Designing an antibody against an RDAC family protein

The target is an RDAC family protein from Traorella, possibly a single domain of it: MAEINFSHIFDINQLFKKKEIDYSIHLFGGCSSCGAYLICEGETVERKQLEAIMNDYFKEKWLKVHLSDDLSLSVESLLK

The starting antibody Fv, with its heavy and light chains each numbered sequentially, is: VH: QVQLVQSGAEVKKPGSSVKVSCKASGYTFSLYPINWVRQAPGQGLEWMGEILDLFDAVYYNEKFKAKATITADKSTSTAYMELSSLRSEDTAVYYCARIDHPQSLGLSYWGQGTTVTVSS VL: DIQMTQSPSSLSASVGDRVTITCRASQDVDSLLNWYQQKPGKAPKLLIYYKGYLASGVPSRFSGSGSGTDFTFTISSLQPEDIATYFCQQVLSSPWTFGGGTKVEIK

Backbone model:
């Protein structure tokens, strides 16, 4: 089952800070199957750009994420 | 600044219910979950569940799923927890709390606590 | 559920002493462990997150270490204002669970 865990949360937030992207990623309820979401904390960035940055990180974990209009995330496995 | 202010202490009889409120201010209420934590007298802390208003989503500790109902009202930036069919073991202090930031997952913002006493 | 076993349940020490509290998880929690301080009649206060990061405004005499299942919280030089009960908390998986607490007193 493809899931985002808290270690992924930590890494993506560090990546956003390093790239000076004023967003943070959050995990709801400690339940990775409940999904993750972003909060915009400053200047907006295009969703496709945020998605690409995150997927550059996640591809090495064999995961792919999709960022919806409401900034919710869904995840799928790149493994068969 | 971030503040969480809870409703006052309650003394209840067994079998009744109680609804505790937690009014949030100093941040965008819908974007951060409100967590509920209880502490029975002389005991440790137990996480009960959380509500994220952004998605109308509630997640419960299974231990409390039949006891507690967690809701929120975005228009008043207030979270609620209702405890049903109260028993003496439900006597505790109930806190609402919010995380500091996502990397910590640590609860830095706490309400003052609401003491619920269940006695016959 | 991940069980957190904290020891000792209480301790007494003198001002200036080094105080060490341990927390053991029933399964691997990586570094996803927090420490809280709670004074009587007050809500808990976050001291340490992600095993060893200090929360904002927390004095450097507080520290945390460990990983996996075994974690240690240290007060390098106990101060009178450190009289409190201390709790660990895992945040790897739901439900988030706390240790039973360690009451720290001054001799």
């Amino acid at each position: 089952m493809a899931e985002i865990n808290f270690s992924h949360i930590f890494d993506i937030n560090q990546l956003f800070k390093k790239k000076e992207i004023d967003y943070s990623i959050h995990l709801f309820g400690g339940c990775s199957s409940c999904g993750a979401y972003l909060i915009c904390e400053g200047e907006t960035v295009e969703r496709k750009q945020l998605e690409a940055i995150m997927n550059d990180y996640f591809k090495e974990k064999w995961l792919k994420v999709h960022l919806s209009d409401d900034l919710s995330l869904s995840v799928e496995s790149l493994l068969k | 600044q971030v503040q969480l202010v809870q409703s006052g202490a309650e003394v209840k009889k067994p079998g009744s219910s109680v609804k505790v409120s937690c009014k949030a201010s100093g941040y965008t209420f819908s974007l951060y979950p409100i967590n509920w934590v209880r502490q029975a007298p002389g005991q440790g802390l137990e996480w009960m569940g959380e509500i994220l208003d952004l998605f109308d989503a509630v997640y419960y500790n299974e231990k409390f799923k039949a006891k507690a109902t967690i809701t929120a009202d975005k228009s008043t930036s207030t979270a609620y927890m209702e405890l049903s069919s109260l028993r003496s073991e439900d006597t505790a202090v109930y806190y609402c709390a919010r995380i500091d930031h996502p990397q910590s997952l640590g609860l830095s913002y706490w309400g003052q606590g609401t003491t619920v006493t269940v006695s016959s | 559920d991940i069980q957190m076993t904290q020891s000792p349940s209480s301790l007494s020490a003198s001002v200036g002493d080094r105080v060490t509290i341990t927390c053991r998880a029933s399964q691997d929690v990586d570094s996803l462990l927090n420490w809280y301080q709670q004074k009587p009649g007050k809500a808990p206060k976050l001291l340490i997150y992600y095993k060893g990061y200090l929360a904002s405004g927390v004095p450097s005499r507080f520290s945390g270490s460990g990983s996996g299942t075994d974690f240690t919280f240290t007060i390098s030089s106990l101060q009178p204002e450190d009289i409190a009960t201390y709790f660990c908390q895992q945040v790897l998986s739901s439900p988030w669970t706390f240790g039973g607490g360690t009451k720290v007193e001054i001799k």

All structures and effects described here come from computation, and none from experiment.

What happens with leucine in place of heavy Val58, a CDR-H2 residue that only grazes target Phe28? The variant underperforms the baseline, the best design so far, in silico. It yields no reliable pose, so contacts cannot explain the loss, and valine stays.

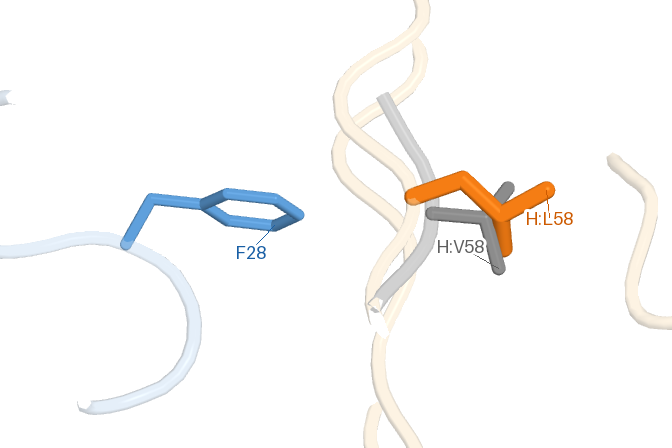
Leucine in place of heavy Val58, laid onto the earlier design's pose near target Phe28, with the old side chain gray, the new one orange and target residues blue. Only one of the repeated predictions is pictured each time, with dashes for its possible hydrogen bonds; the text counts only contacts that most of the models share.

Heavy Phe55, in the same loop, rests against target Tyr37 and Ser72. How does isoleucine fare there? Predicted binding is reduced, and the placement of the antibody becomes uncertain. A flat ring may cover this patch better than a branched aliphatic side chain.

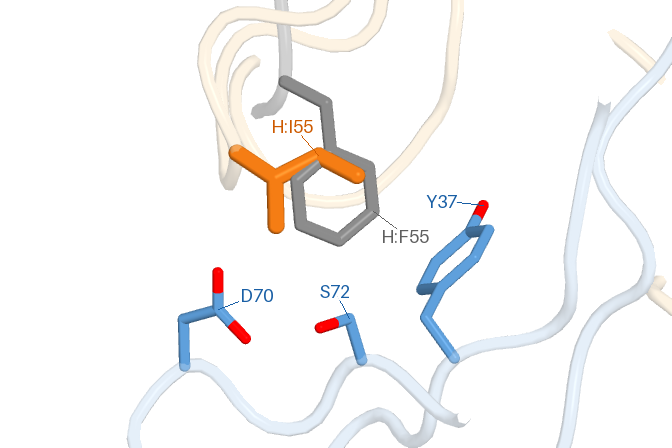
Isoleucine in place of heavy Phe55, with target Tyr37, Asp70 and Ser72.

What about phenylalanine in place of light Tyr50, which meets target Phe10 from CDR-L2? This variant underperforms in silico, with no dependable model of the complex. Only a hydroxyl is removed, so that group may matter, though no hydrogen bond to the target accounts for it.

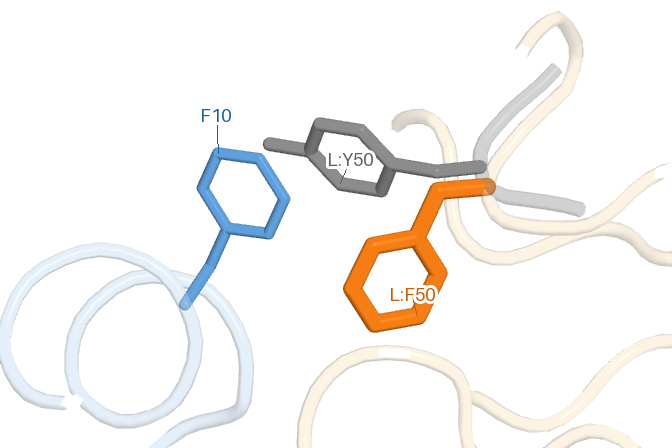
Phenylalanine in place of light Tyr50, with target Phe10.

Light Asp30, in CDR-L1, makes no lasting contact with the target. What does tyrosine do in its place? It reduces predicted binding. The pose is too uncertain to show whether the added bulk or the lost charge is responsible.

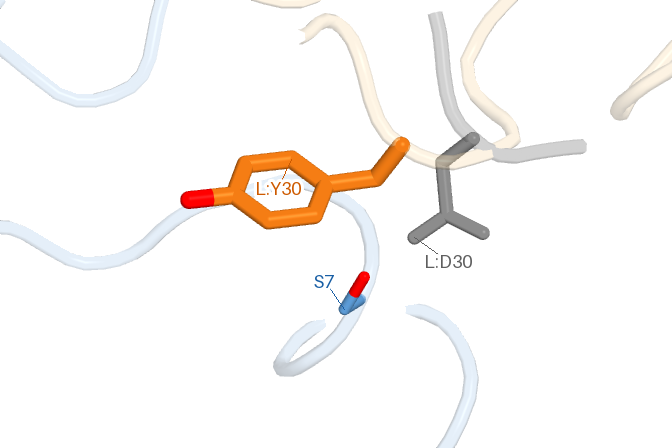
Tyrosine in place of light Asp30, with target Ser7.

What follows from glutamine in place of light Ser94, which brushes target Gly29 and Gly30 from CDR-L3? The variant falls behind in silico and has no trustworthy pose. Perhaps there is little room for a longer side chain beside this glycine loop.

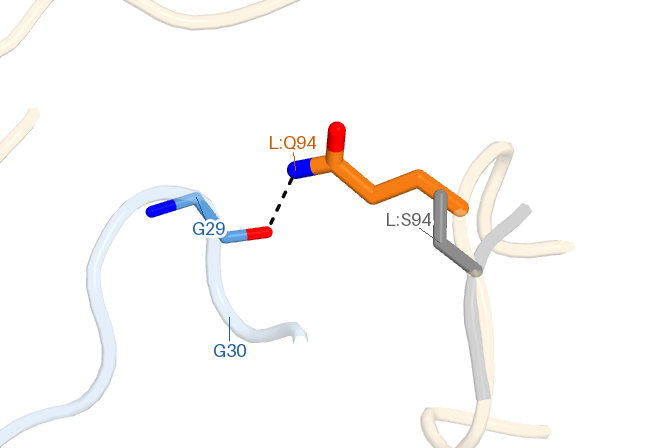
Glutamine in place of light Ser94, with target Gly29 and Gly30.

Heavy Ile51, in CDR-H2, has no steady hold on the target. How does methionine compare? Predicted binding is essentially unchanged. Met51 grazes target Phe28, while heavy Pro102 gains contact with target Ile25 and heavy Gln103 hydrogen-bonds to target Gln14. These additions bring no clear benefit, and isoleucine stays.

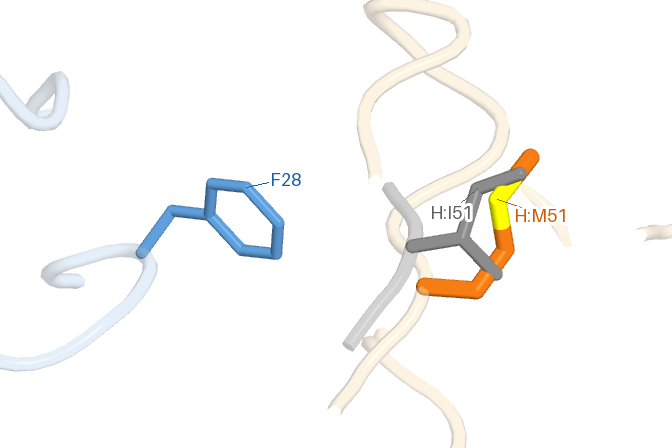
Methionine in place of heavy Ile51, with target Phe28.

What is the effect of phenylalanine in place of heavy Leu54, which leans on target Tyr37 from CDR-H2? The variant underperforms in silico, and its binding arrangement is unresolved. Aromatic rings can stack well, but this one may not fit the space leucine fills.

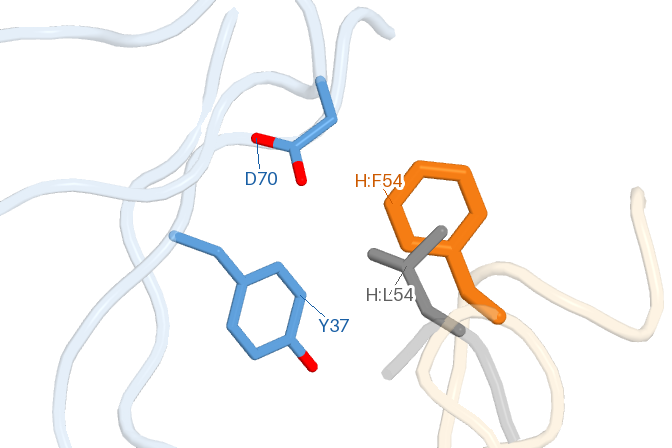
Phenylalanine in place of heavy Leu54, with target Tyr37 and Asp70.

Heavy Leu52, also in CDR-H2, lies against both target Phe28 and Tyr37. What if it becomes isoleucine? Predicted binding is reduced, and no convincing pose emerges. Since the two residues are isomers, shape probably matters here as well as hydrophobicity.

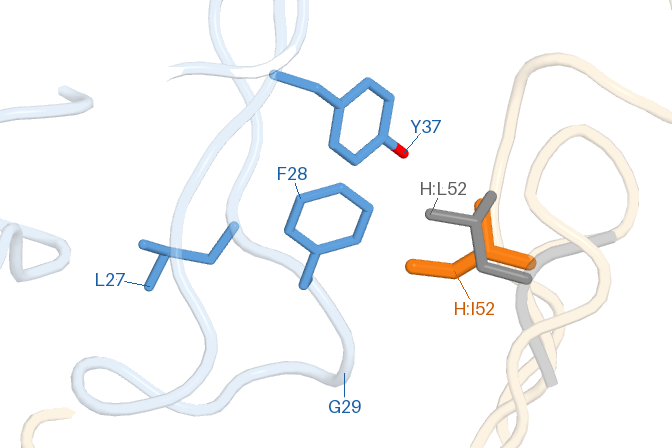
Isoleucine in place of heavy Leu52, with target Leu27, Phe28, Gly29 and Tyr37.

How does tryptophan do in place of heavy Val58, at the edge of target Phe28? It underperforms in silico, leaving the pose in doubt. Both leucine and tryptophan are larger than valine, which suggests that this position favors a compact residue.

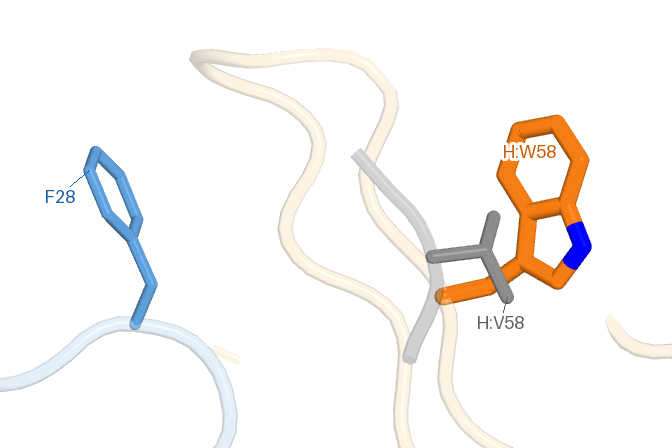
Tryptophan in place of heavy Val58, with target Phe28.

Heavy Ile99, in CDR-H3, makes no consistent target contact. What comes of methionine in its place? Predicted binding is greatly improved, and this variant becomes the baseline. Met99 packs against target Phe6, probably because its flexible, unbranched chain reaches a ring that isoleucine cannot. Heavy His101 also gains target His26, heavy Leu105 gains Phe10 and light Leu32 gains Asn5, while heavy Pro102 leaves target His26 and heavy Gln103 leaves Phe10. This wider resettling may share in the gain.

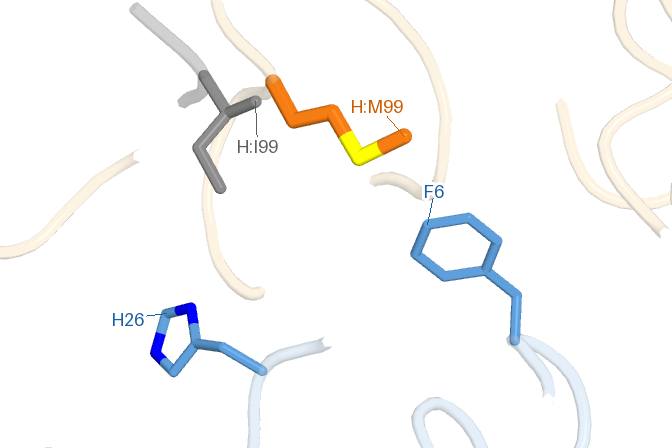
Methionine in place of heavy Ile99, with target Phe6 and His26.

What about phenylalanine in place of light Leu92, which sits against target Asn5 from CDR-L3? The variant is about level with the baseline in silico. The ring only skims Asn5, a polar residue that likely offers little to a larger hydrophobe, and leucine is kept.

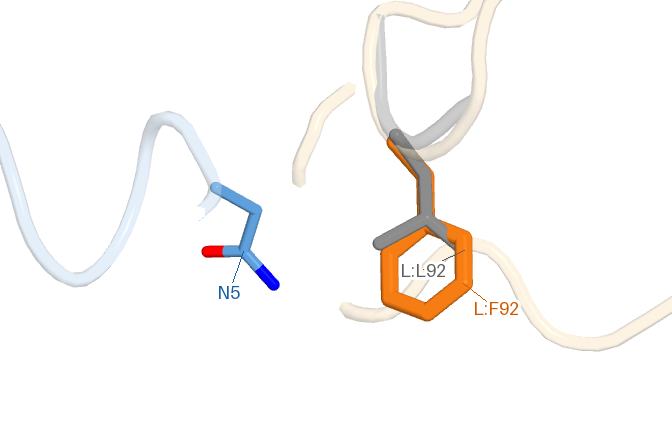
Phenylalanine in place of light Leu92, with target Asn5.

How does glutamine fare in place of heavy Leu52, against target Phe28 and Tyr37? Predicted binding is sharply reduced. Gln52 still touches Tyr37 and hydrogen-bonds to it, but loses Phe28, as do heavy Pro33 and Ala57. Heavy Phe55 picks up Phe28, and heavy Glu50 settles against target Gly29. The hydrogen bond apparently cannot repay the disturbed packing. Together with the isoleucine result, this points to a site that needs both leucine's shape and its nonpolar character.

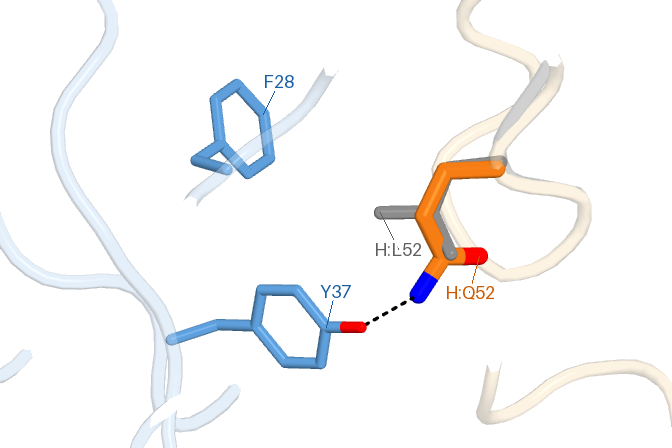
Glutamine in place of heavy Leu52, with target Phe28 and Tyr37.

Heavy His101, in CDR-H3, now contacts target His26. What does leucine do there? It outperforms the baseline in silico and is carried forward alongside Met99. Leu101 keeps His26 and adds target Ile9, linking a strand to the helix. A nonpolar side chain plausibly suits Ile9 better than histidine's polar ring.

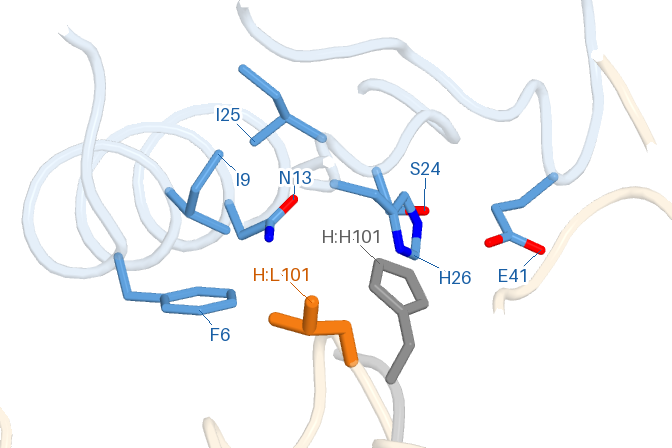
Leucine in place of heavy His101, with surrounding target residues including Phe6, Ile9 and His26.

Heavy Ala57, in CDR-H2, touches target Phe28 in the starting design but has no steady contact in the current baseline. What happens with tryptophan in its place? Predicted binding is improved, and the edit joins the baseline. Trp57 lies against target Phe28 and Gly35. Glycine's lack of a side chain probably leaves room for the broad indole to cover surface beyond alanine's reach.

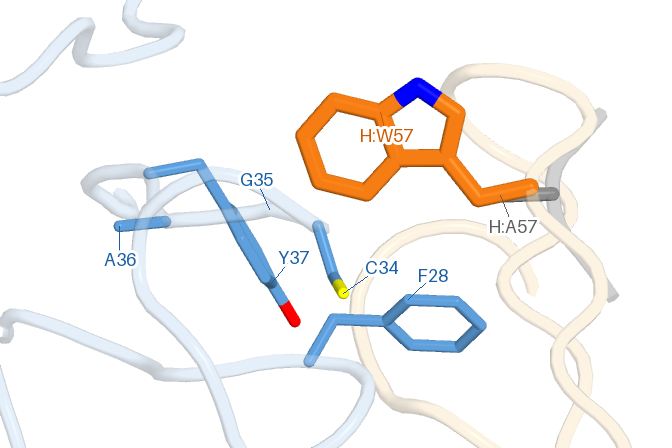
Tryptophan in place of heavy Ala57, with nearby target residues including Phe28 and Gly35.

What is the result of valine in place of heavy Tyr32, a CDR-H1 residue that contacts target His26 and Ile39 and hydrogen-bonds to Glu41? The variant underperforms in silico, so tyrosine remains. Val32 gives up those partners and merely grazes target Tyr37, presumably because it is too short and has no hydroxyl.

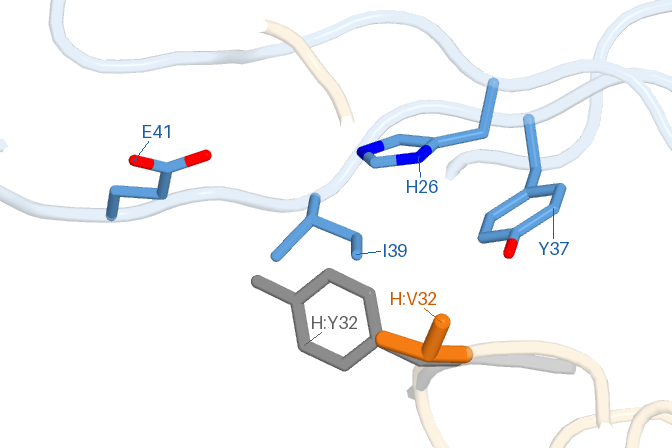
Valine in place of heavy Tyr32, with target His26, Tyr37, Ile39 and Glu41.

Heavy Tyr59, in CDR-H2, covers target Phe28, Gly29 and Cys34. How does arginine compare? Predicted binding is greatly reduced, and the baseline stands. Arg59 retains Phe28 and Gly29 but loses Cys34. Farther away, heavy Leu101 loses target Ile9, light Leu32 loses Ser7 and light Trp96 loses Gly30. A flexible, charged side chain seems to suit this uncharged patch poorly, loosening the wider interface.

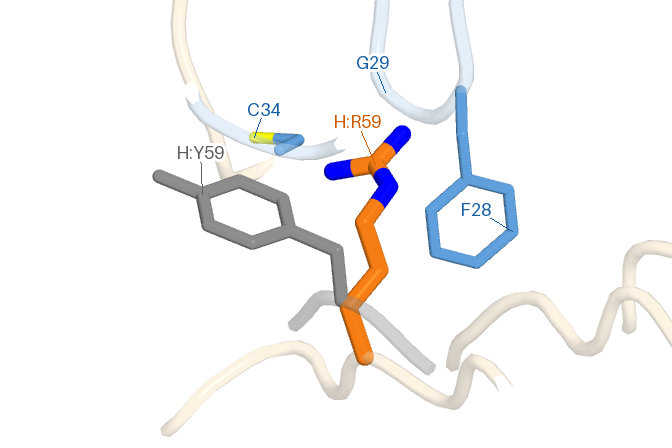
Arginine in place of heavy Tyr59, with target Phe28, Gly29 and Cys34.

The best design carries heavy Trp57, Met99 and Leu101 with the light chain unchanged. It far outperforms the start in silico, and its interface is modelled with confidence. Its sequence is: VH: QVQLVQSGAEVKKPGSSVKVSCKASGYTFSLYPINWVRQAPGQGLEWMGEILDLFDWVYYNEKFKAKATITADKSTSTAYMELSSLRSEDTAVYYCARMDLPQSLGLSYWGQGTTVTVSS VL: DIQMTQSPSSLSASVGDRVTITCRASQDVDSLLNWYQQKPGKAPKLLIYYKGYLASGVPSRFSGSGSGTDFTFTISSLQPEDIATYFCQQVLSSPWTFGGGTKVEIK

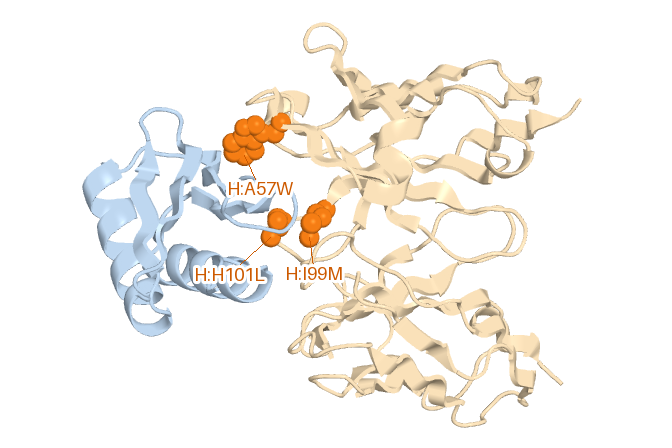
The whole final complex, with the target pale blue, the binder pale orange and side chains that differ from the start as orange spheres.

The predictions favor a binder that covers two largely hydrophobic patches. On the target helix bearing Phe6, Ile9 and Phe10, they favor nonpolar side chains with enough reach: methionine at heavy 99 and leucine at heavy 101. Heavy Leu105 and light Leu32, Val91 and Trp96 also surround Phe6, while light Tyr50 and Tyr53 meet Phe10.

Around target Phe28 and Tyr37, they favor leucine at heavy 52 and 54 and aromatic rings at heavy 55, 57 and 59. Hydrogen bonds accompany this packing, from heavy Tyr32 to target Glu41, heavy Glu50 to the backbone of target Gly29, and the backbone of heavy Leu31 to target Tyr37.

The models discourage glutamine at heavy 52 or arginine at heavy 59 most strongly. They also disfavor shrinking heavy Tyr32, enlarging heavy Val58, light Asp30 or light Ser94, and even conservative swaps at heavy 52, 54 and 55 or light 50. Predicted binding gains most where a nonpolar side chain reaches nearby hydrophobic surface while the established aromatic contacts stay in place.